Redesigning an antibody Fv against a tape measure protein

Our target is a bacterial tape measure protein, possibly just one domain of it: AQFESYQATLETIEGSQEKAKASLDWIAGFAKKTPYDLAQVTESFVKLKAYGIDPIADDALRILGDTGSAMGKSLDQAVEAFADAATG

Our starting binder is an antibody Fv with a heavy and a light chain: VH: QVQLQESGPGLVKPSETLSLTCTVSGGSLRRARWSWIRQPPGKGLEWIGYILALIMTQYNPSLRSRVTISVDTSKNQFSLKLSSVTAADTAVYYCARQEIVPLGEPGPEYIWGQGTMVTVSS VL: DIQMTQSPSSLSASVGDRVTITCQASQDILYALNWYQQKPGKAPKLLIYDADILQTGVPSRFSGSGSGTDFTFTISSLQPEDIATYYCQQYYSFLRTFGLGTKVDIK

Numbering runs sequentially along each chain rather than by an antibody scheme. Every structure and binding effect we discuss is predicted by computer, and none has been measured.

Let's look at the site, which is made of helices and the loops between them. At the start, heavy R33, heavy Y50, heavy Q58 and light R96 converge on target D58. Heavy CDR-H2 also covers target I63, F82 and A86, while CDR-H3 reaches target I13, A50 and G52. Light CDR-L1 lies against target E14, K19 and A22. A script picks the swaps, and each new design is built on and compared with the best so far, which we'll call the working design.

Design 1. We begin with heavy L103R and light Y31K. The leucine, in CDR-H3, rests against target I13 and A50, and the tyrosine, in CDR-L1, hydrogen-bonds to target E14 and leans on K19. This design ranks lower, so we keep the starting one. The complex can't be placed with confidence, leaving no new contacts to read. A charge on a nonpolar patch could be the trouble, as could a lysine beside target K19.

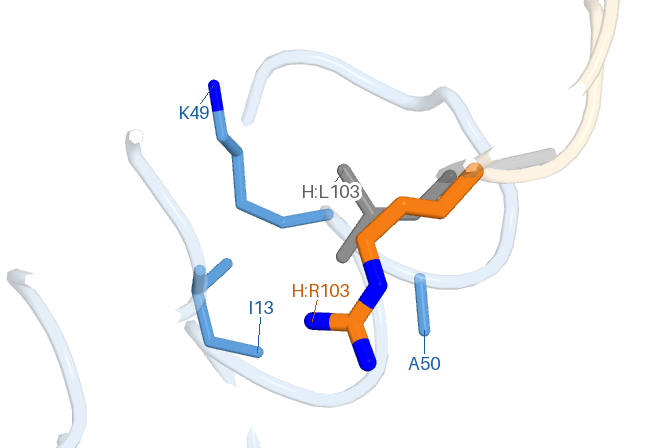
Heavy L103R beside target I13, K49 and A50, with the old side chain in gray, the new one in orange and target residues in blue. Each close-up shows one of several predicted models, with close polar atoms joined by dashes; the text goes by what most predictions agree on, which may be fewer bonds.

Design 2. Next comes light Y91A/L95P, in CDR-L3. The tyrosine only grazes target D54 and A57, and the leucine has no lasting contact. The pair ranks far higher and becomes the working design. Light A91 makes a backbone hydrogen bond with target D58, and light L30 gains target W26 and I56, though a few other contacts go. Light P95 stays off the target. Removing bulk or stiffening the loop may let it settle better, but we can't divide the credit.

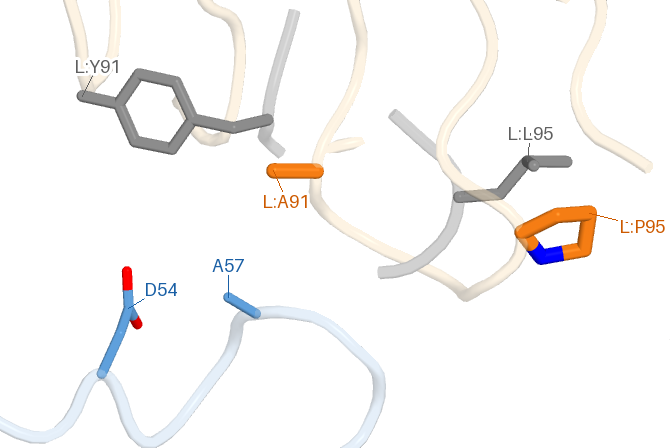
Light Y91A/L95P, with target D54 and A57.

Design 3. Now take light D52E/A91R. The aspartate, in CDR-L2, forms a salt bridge with target K19, and the alanine has its backbone bond to target D58. The result ranks far lower, and we drop it. Both interactions survive, and the arginine even adds a salt bridge to target D54. However, light Y31 loses target E14 and heavy Q58 loses target D58. Perhaps a large residue at light 91 shifts the fit, though the glutamate may contribute.

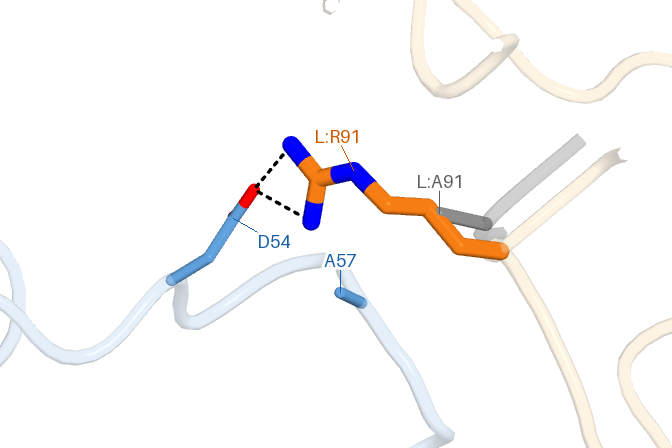
Light A91R near target D54 and A57.

Design 4. Light L30D replaces a CDR-L1 leucine nestled against target A22, W26 and I56. It ranks far lower. The aspartate hardly reaches A22, and neighboring light Y31 loses its bonds to target E14 and S23. A short, charged side chain probably covers this greasy patch poorly.

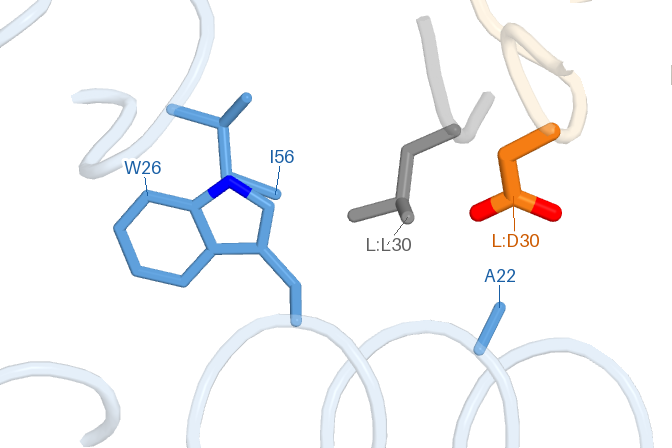
Light L30D facing target A22, W26 and I56.

Design 5. We move to CDR-H2 for heavy L52F/Q58R. The leucine touches target F82, and the glutamine bonds to the backbone of target D58. This one ranks higher, and both swaps enter the working design. The phenylalanine spreads across target I53, D58, F82 and A86. The arginine forms a salt bridge with target D59, despite the positive target R62 nearby. Fuller packing and the new charge pair are both plausible reasons.

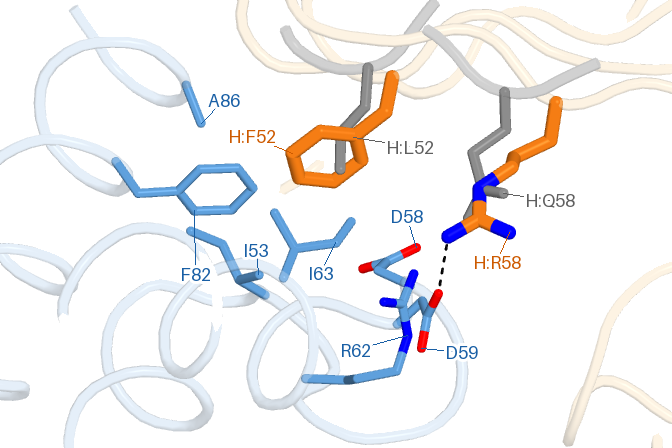
Heavy L52F/Q58R among target I53, D58, D59, R62, F82 and A86.

Design 6. Light F94N changes a CDR-L3 ring that lies against target D58. The design ranks far lower. The asparagine finds a hydrogen bond to the backbone of target A57, but the ring's contact is gone, and heavy R33, F52 and I55 each lose a contact too. One new polar bond apparently can't make up for that broad surface.

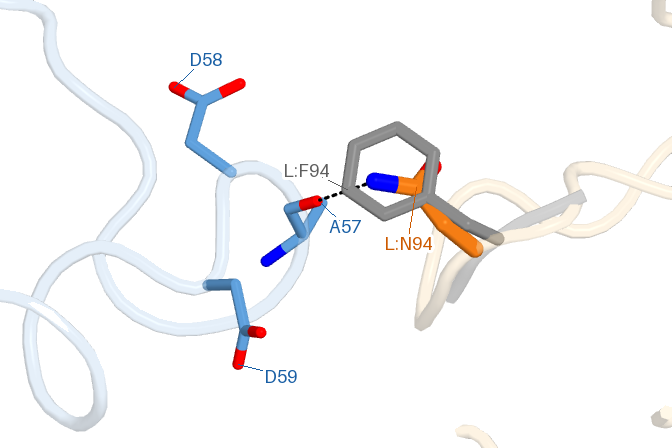
Light F94N beside target A57, D58 and D59.

Design 7. Consider heavy I100Y, in CDR-H3, where isoleucine sits against target G52. The ranking comes out far lower, with no reliable model of the complex. Glycine lets a partner come very close to the backbone, so there may simply be no room for a tyrosine.

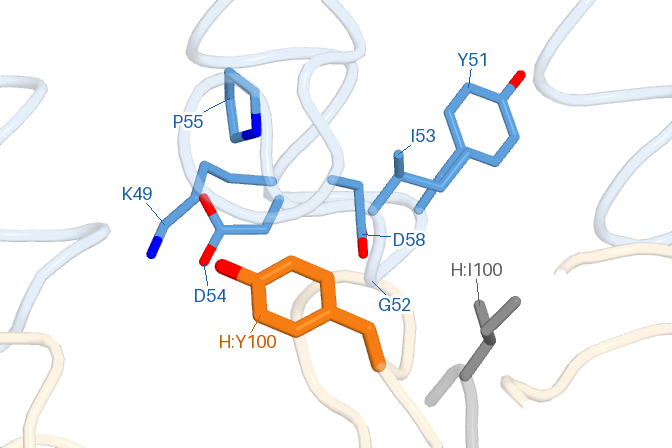
Heavy I100Y, overlaid on the earlier design's pose, near target Y51, G52, I53 and D54.

Design 8. With heavy L103I, we return to the leucine that touches target I13 and A50 and shares a backbone hydrogen bond with A50. The ranking is about the same, so leucine stays. Isoleucine preserves all of that and also brushes target K49. These similar nonpolar side chains seem to do the same job.

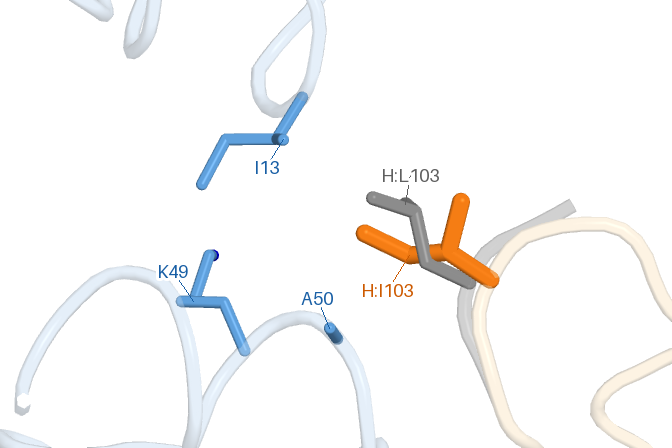
Heavy L103I with target I13, K49 and A50.

Design 9. Here heavy L103I, at that same patch, is paired with light R96P. The arginine, in CDR-L3, contacts target A57 and bonds to its backbone. Together they rank far lower. The isoleucine behaves as before, but proline makes no lasting contact, and heavy R33 and F52 lose contacts as well. Since heavy L103I alone is neutral, the proline is the likely cause: it can't donate a hydrogen bond, and it may reshape the loop.

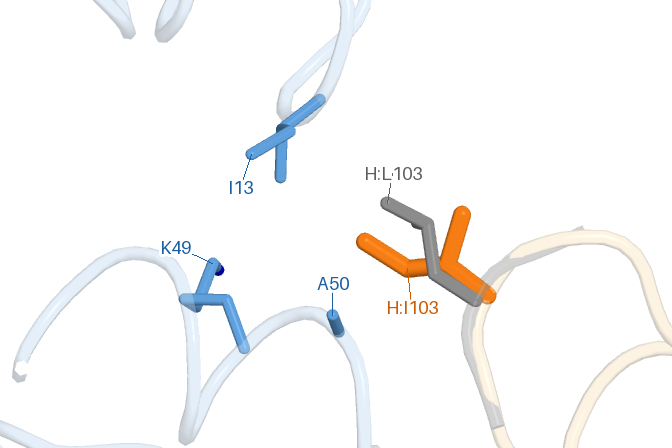
Heavy L103I against target I13, K49 and A50.

Design 10. Heavy R33Y/Y50F alters two partners of target D58. The arginine, in CDR-H1, makes a salt bridge to it and bonds to the backbone of target G52, while the tyrosine, in CDR-H2, hydrogen-bonds to it. This design ranks far lower, and its placement is uncertain. Removing both a positive charge and a hydroxyl probably leaves the target's carboxylate poorly paired.

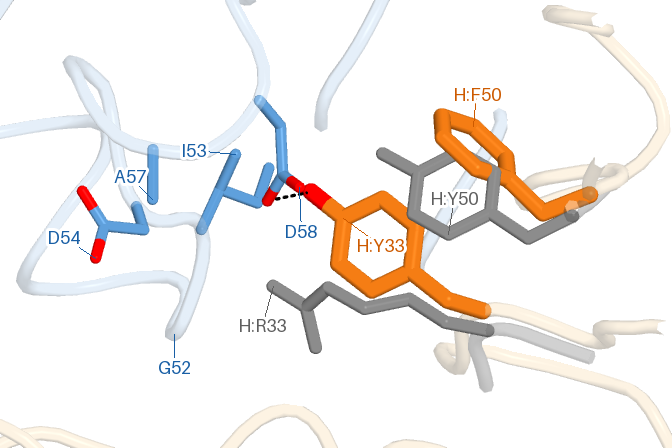
Heavy R33Y/Y50F around target G52, A57 and D58.

Design 11. Next is heavy R31L/M56Y. The arginine, in CDR-H1, lies along target T87, and the methionine, in CDR-H2, meets target I63. The combination ranks far lower. The tyrosine keeps I63 and adds target F82, but the leucine only skims target A86, and heavy F52 and I55 both lose that residue. Either lost reach or added bulk could be unsettling this edge.

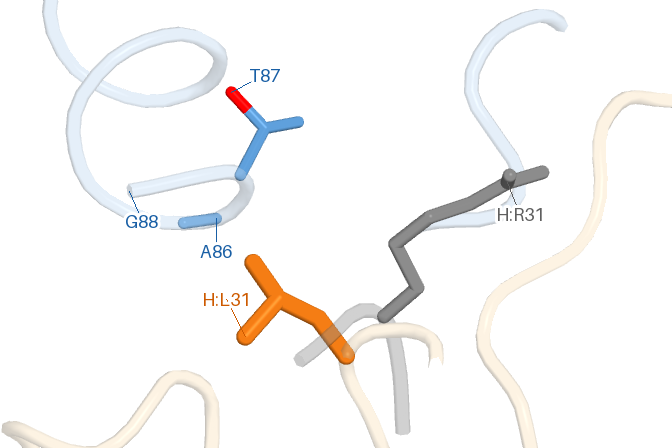
Heavy R31L near target A86, T87 and G88.

Design 12. Now we try heavy F52V and light Y92V. The phenylalanine covers target I53, D58, F82 and A86. The tyrosine, in CDR-L3, touches target W26 and I56 and hydrogen-bonds to W26. With the two valines, the design ranks far lower. The heavy one scarcely meets D58, and the light one keeps only I56. Valine looks too short in both places, though we can't say which matters more.

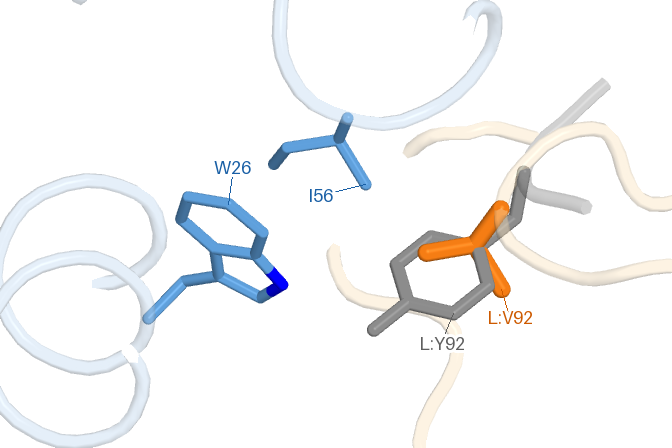
Light Y92V beside target W26 and I56.

Design 13. Heavy Y50F/M56N changes the tyrosine bonded to target D58 and the methionine against target I63. It ranks far lower, and no dependable arrangement emerges. Both designs carrying heavy Y50F fare badly, which casts suspicion on the missing hydroxyl. Neither tests it alone, though, and a polar asparagine may also suit target I63 poorly.

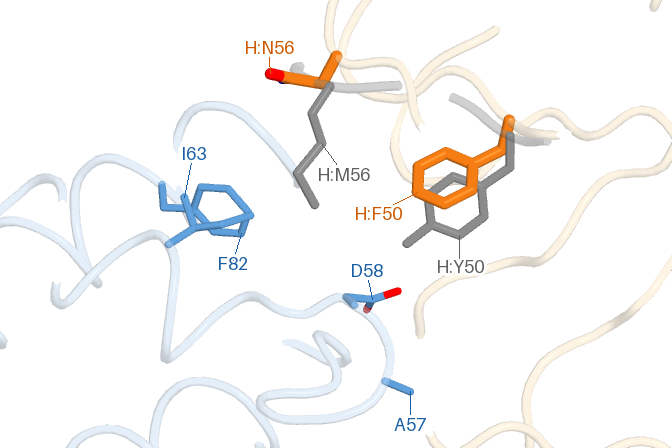
Heavy Y50F/M56N, overlaid on the earlier design's pose, with target A57, D58, I63 and F82.

Design 14. Light Y31I replaces the tyrosine that now bonds to target E14 and S23 and leans on K19. This swap ranks far lower, and we get no trustworthy view of its contacts. Like the lysine in design 1, isoleucine lacks the ring and hydroxyl, which this polar stretch of helix seems to favor.

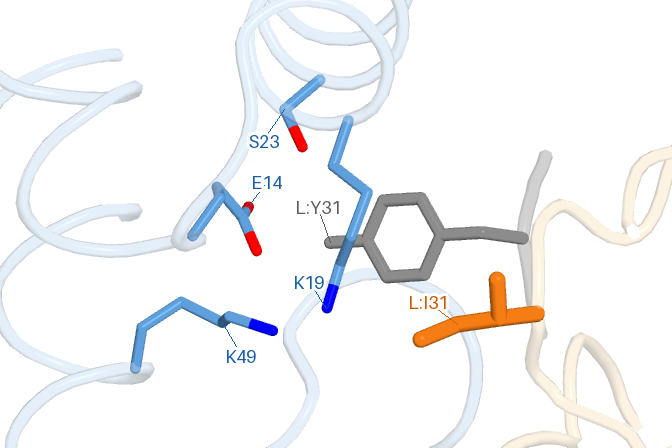
Light Y31I facing target E14, K19, S23 and K49.

Design 15. One residue along is light A32Y, where alanine makes no regular contact with the target. The design ranks higher, and we carry it forward. The tyrosine hydrogen-bonds to target D54 and lies across D54, I56 and A57. It appears to fill unused space while preserving the surrounding contacts.

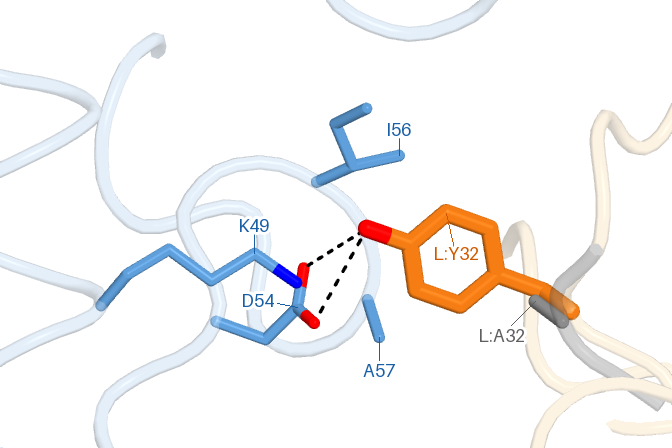
Light A32Y with target K49, D54, I56 and A57.

Design 16. Heavy L103F revisits the leucine on target I13 and A50. It ranks about level with the working design, which stays as it is. The ring keeps those contacts and the backbone bond and adds target T12, while light Y32 gains a bond to target K49. The extra contacts bring no clear predicted benefit, suggesting that this spot accepts a range of nonpolar shapes.

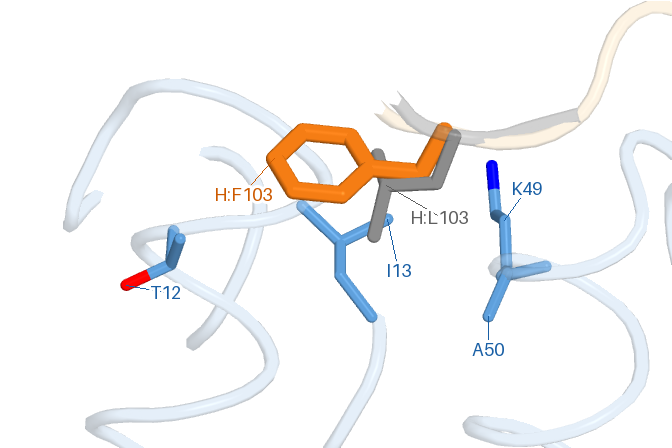
Heavy L103F near target T12, I13, K49 and A50.

Design 17. Take heavy R33H and light Y32R. The arginine holds target D58 and G52, and the tyrosine covers target D54, I56 and A57. This pair ranks far lower. The histidine keeps no regular contact, and heavy R58 loses its salt bridge to target D59. The new arginine pairs with target D54 but sits near the positive target K49. Lost salt bridges and charge repulsion could each contribute.

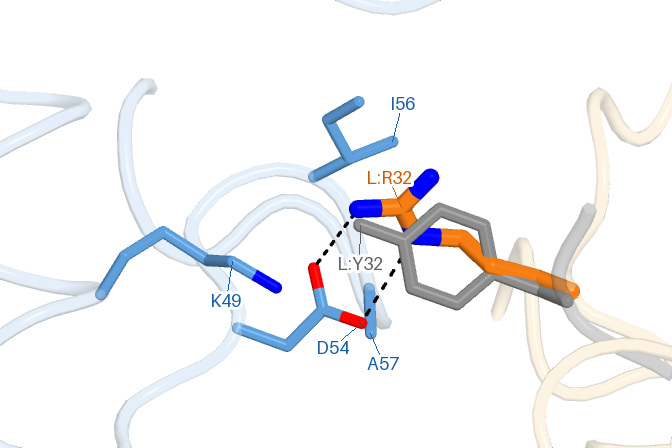
Light Y32R among target K49, D54, I56 and A57.

Design 18. We turn to heavy I55L and light Y92K. The isoleucine, in CDR-H2, touches target F82, A85 and A86, and the tyrosine meets target W26 and I56. The outcome is a far lower ranking. Leucine keeps all the isoleucine's partners. Lysine keeps I56 and makes backbone bonds to target D58 and D59, but it loses W26, and heavy R33 and F52 shed contacts. As in design 12, losing W26 is a suspect, though again there is a second swap.

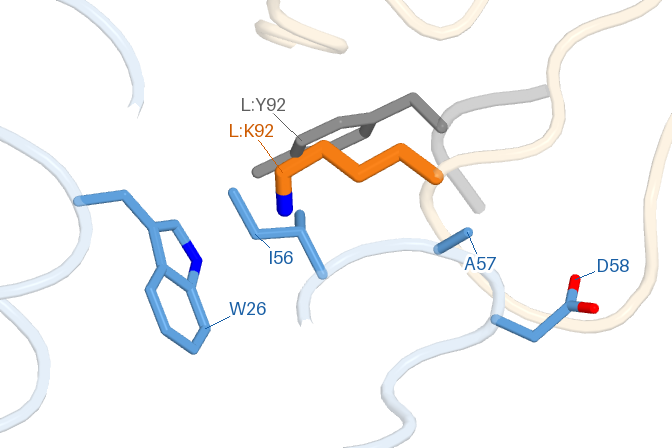
Light Y92K beside target W26, I56, A57 and D58.

So the best overall is design 15, which carries heavy L52F/Q58R and light A32Y/Y91A/L95P. It ranks far higher than the start, and its interface is predicted with confidence.

Here is its sequence: VH: QVQLQESGPGLVKPSETLSLTCTVSGGSLRRARWSWIRQPPGKGLEWIGYIFALIMTRYNPSLRSRVTISVDTSKNQFSLKLSSVTAADTAVYYCARQEIVPLGEPGPEYIWGQGTMVTVSS VL: DIQMTQSPSSLSASVGDRVTITCQASQDILYYLNWYQQKPGKAPKLLIYDADILQTGVPSRFSGSGSGTDFTFTISSLQPEDIATYYCQQAYSFPRTFGLGTKVDIK

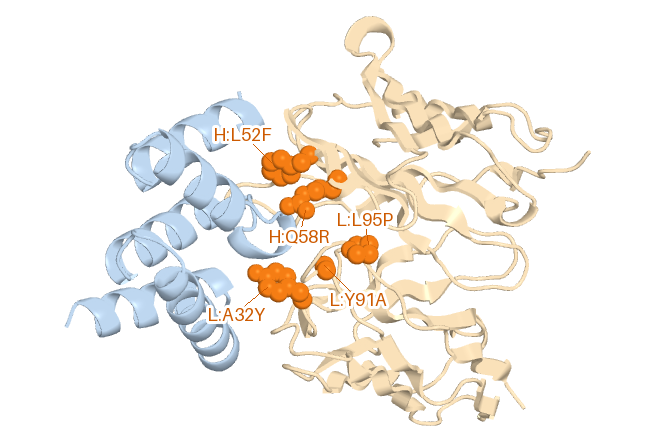
The whole final complex, with the target in pale blue, the binder in pale orange and side chains that differ from the start as orange spheres.

What, then, does this target want? At the center, the predictions favor polar partners for target D54 through D59: arginine at heavy 33 and tyrosine at heavy 50 for D58, arginine at light 96 for the A57 backbone, and tyrosine at light 32 for D54. They also favor arginine at heavy 58 for D59, and alanine at light 91 with proline at light 95, although these were only introduced in paired swaps.

Around that center, they favor well-fitted rings and nonpolar side chains. That means phenylalanine at heavy 52 toward target F82 and A86, phenylalanine at light 94 over target D58, leucine at light 30 and tyrosine at light 92 on target W26, and tyrosine at light 31 for target E14 and K19. Heavy 100 does better with isoleucine than tyrosine against target G52, while heavy 103 accepts leucine, isoleucine or phenylalanine.

Finally, the predictions argue against putting charge on the nonpolar patches, shrinking the interface rings, crowding heavy 100 or removing the partners of target D58. Be wary, too, of a new salt bridge or hydrogen bond that comes at the cost of the contacts around it.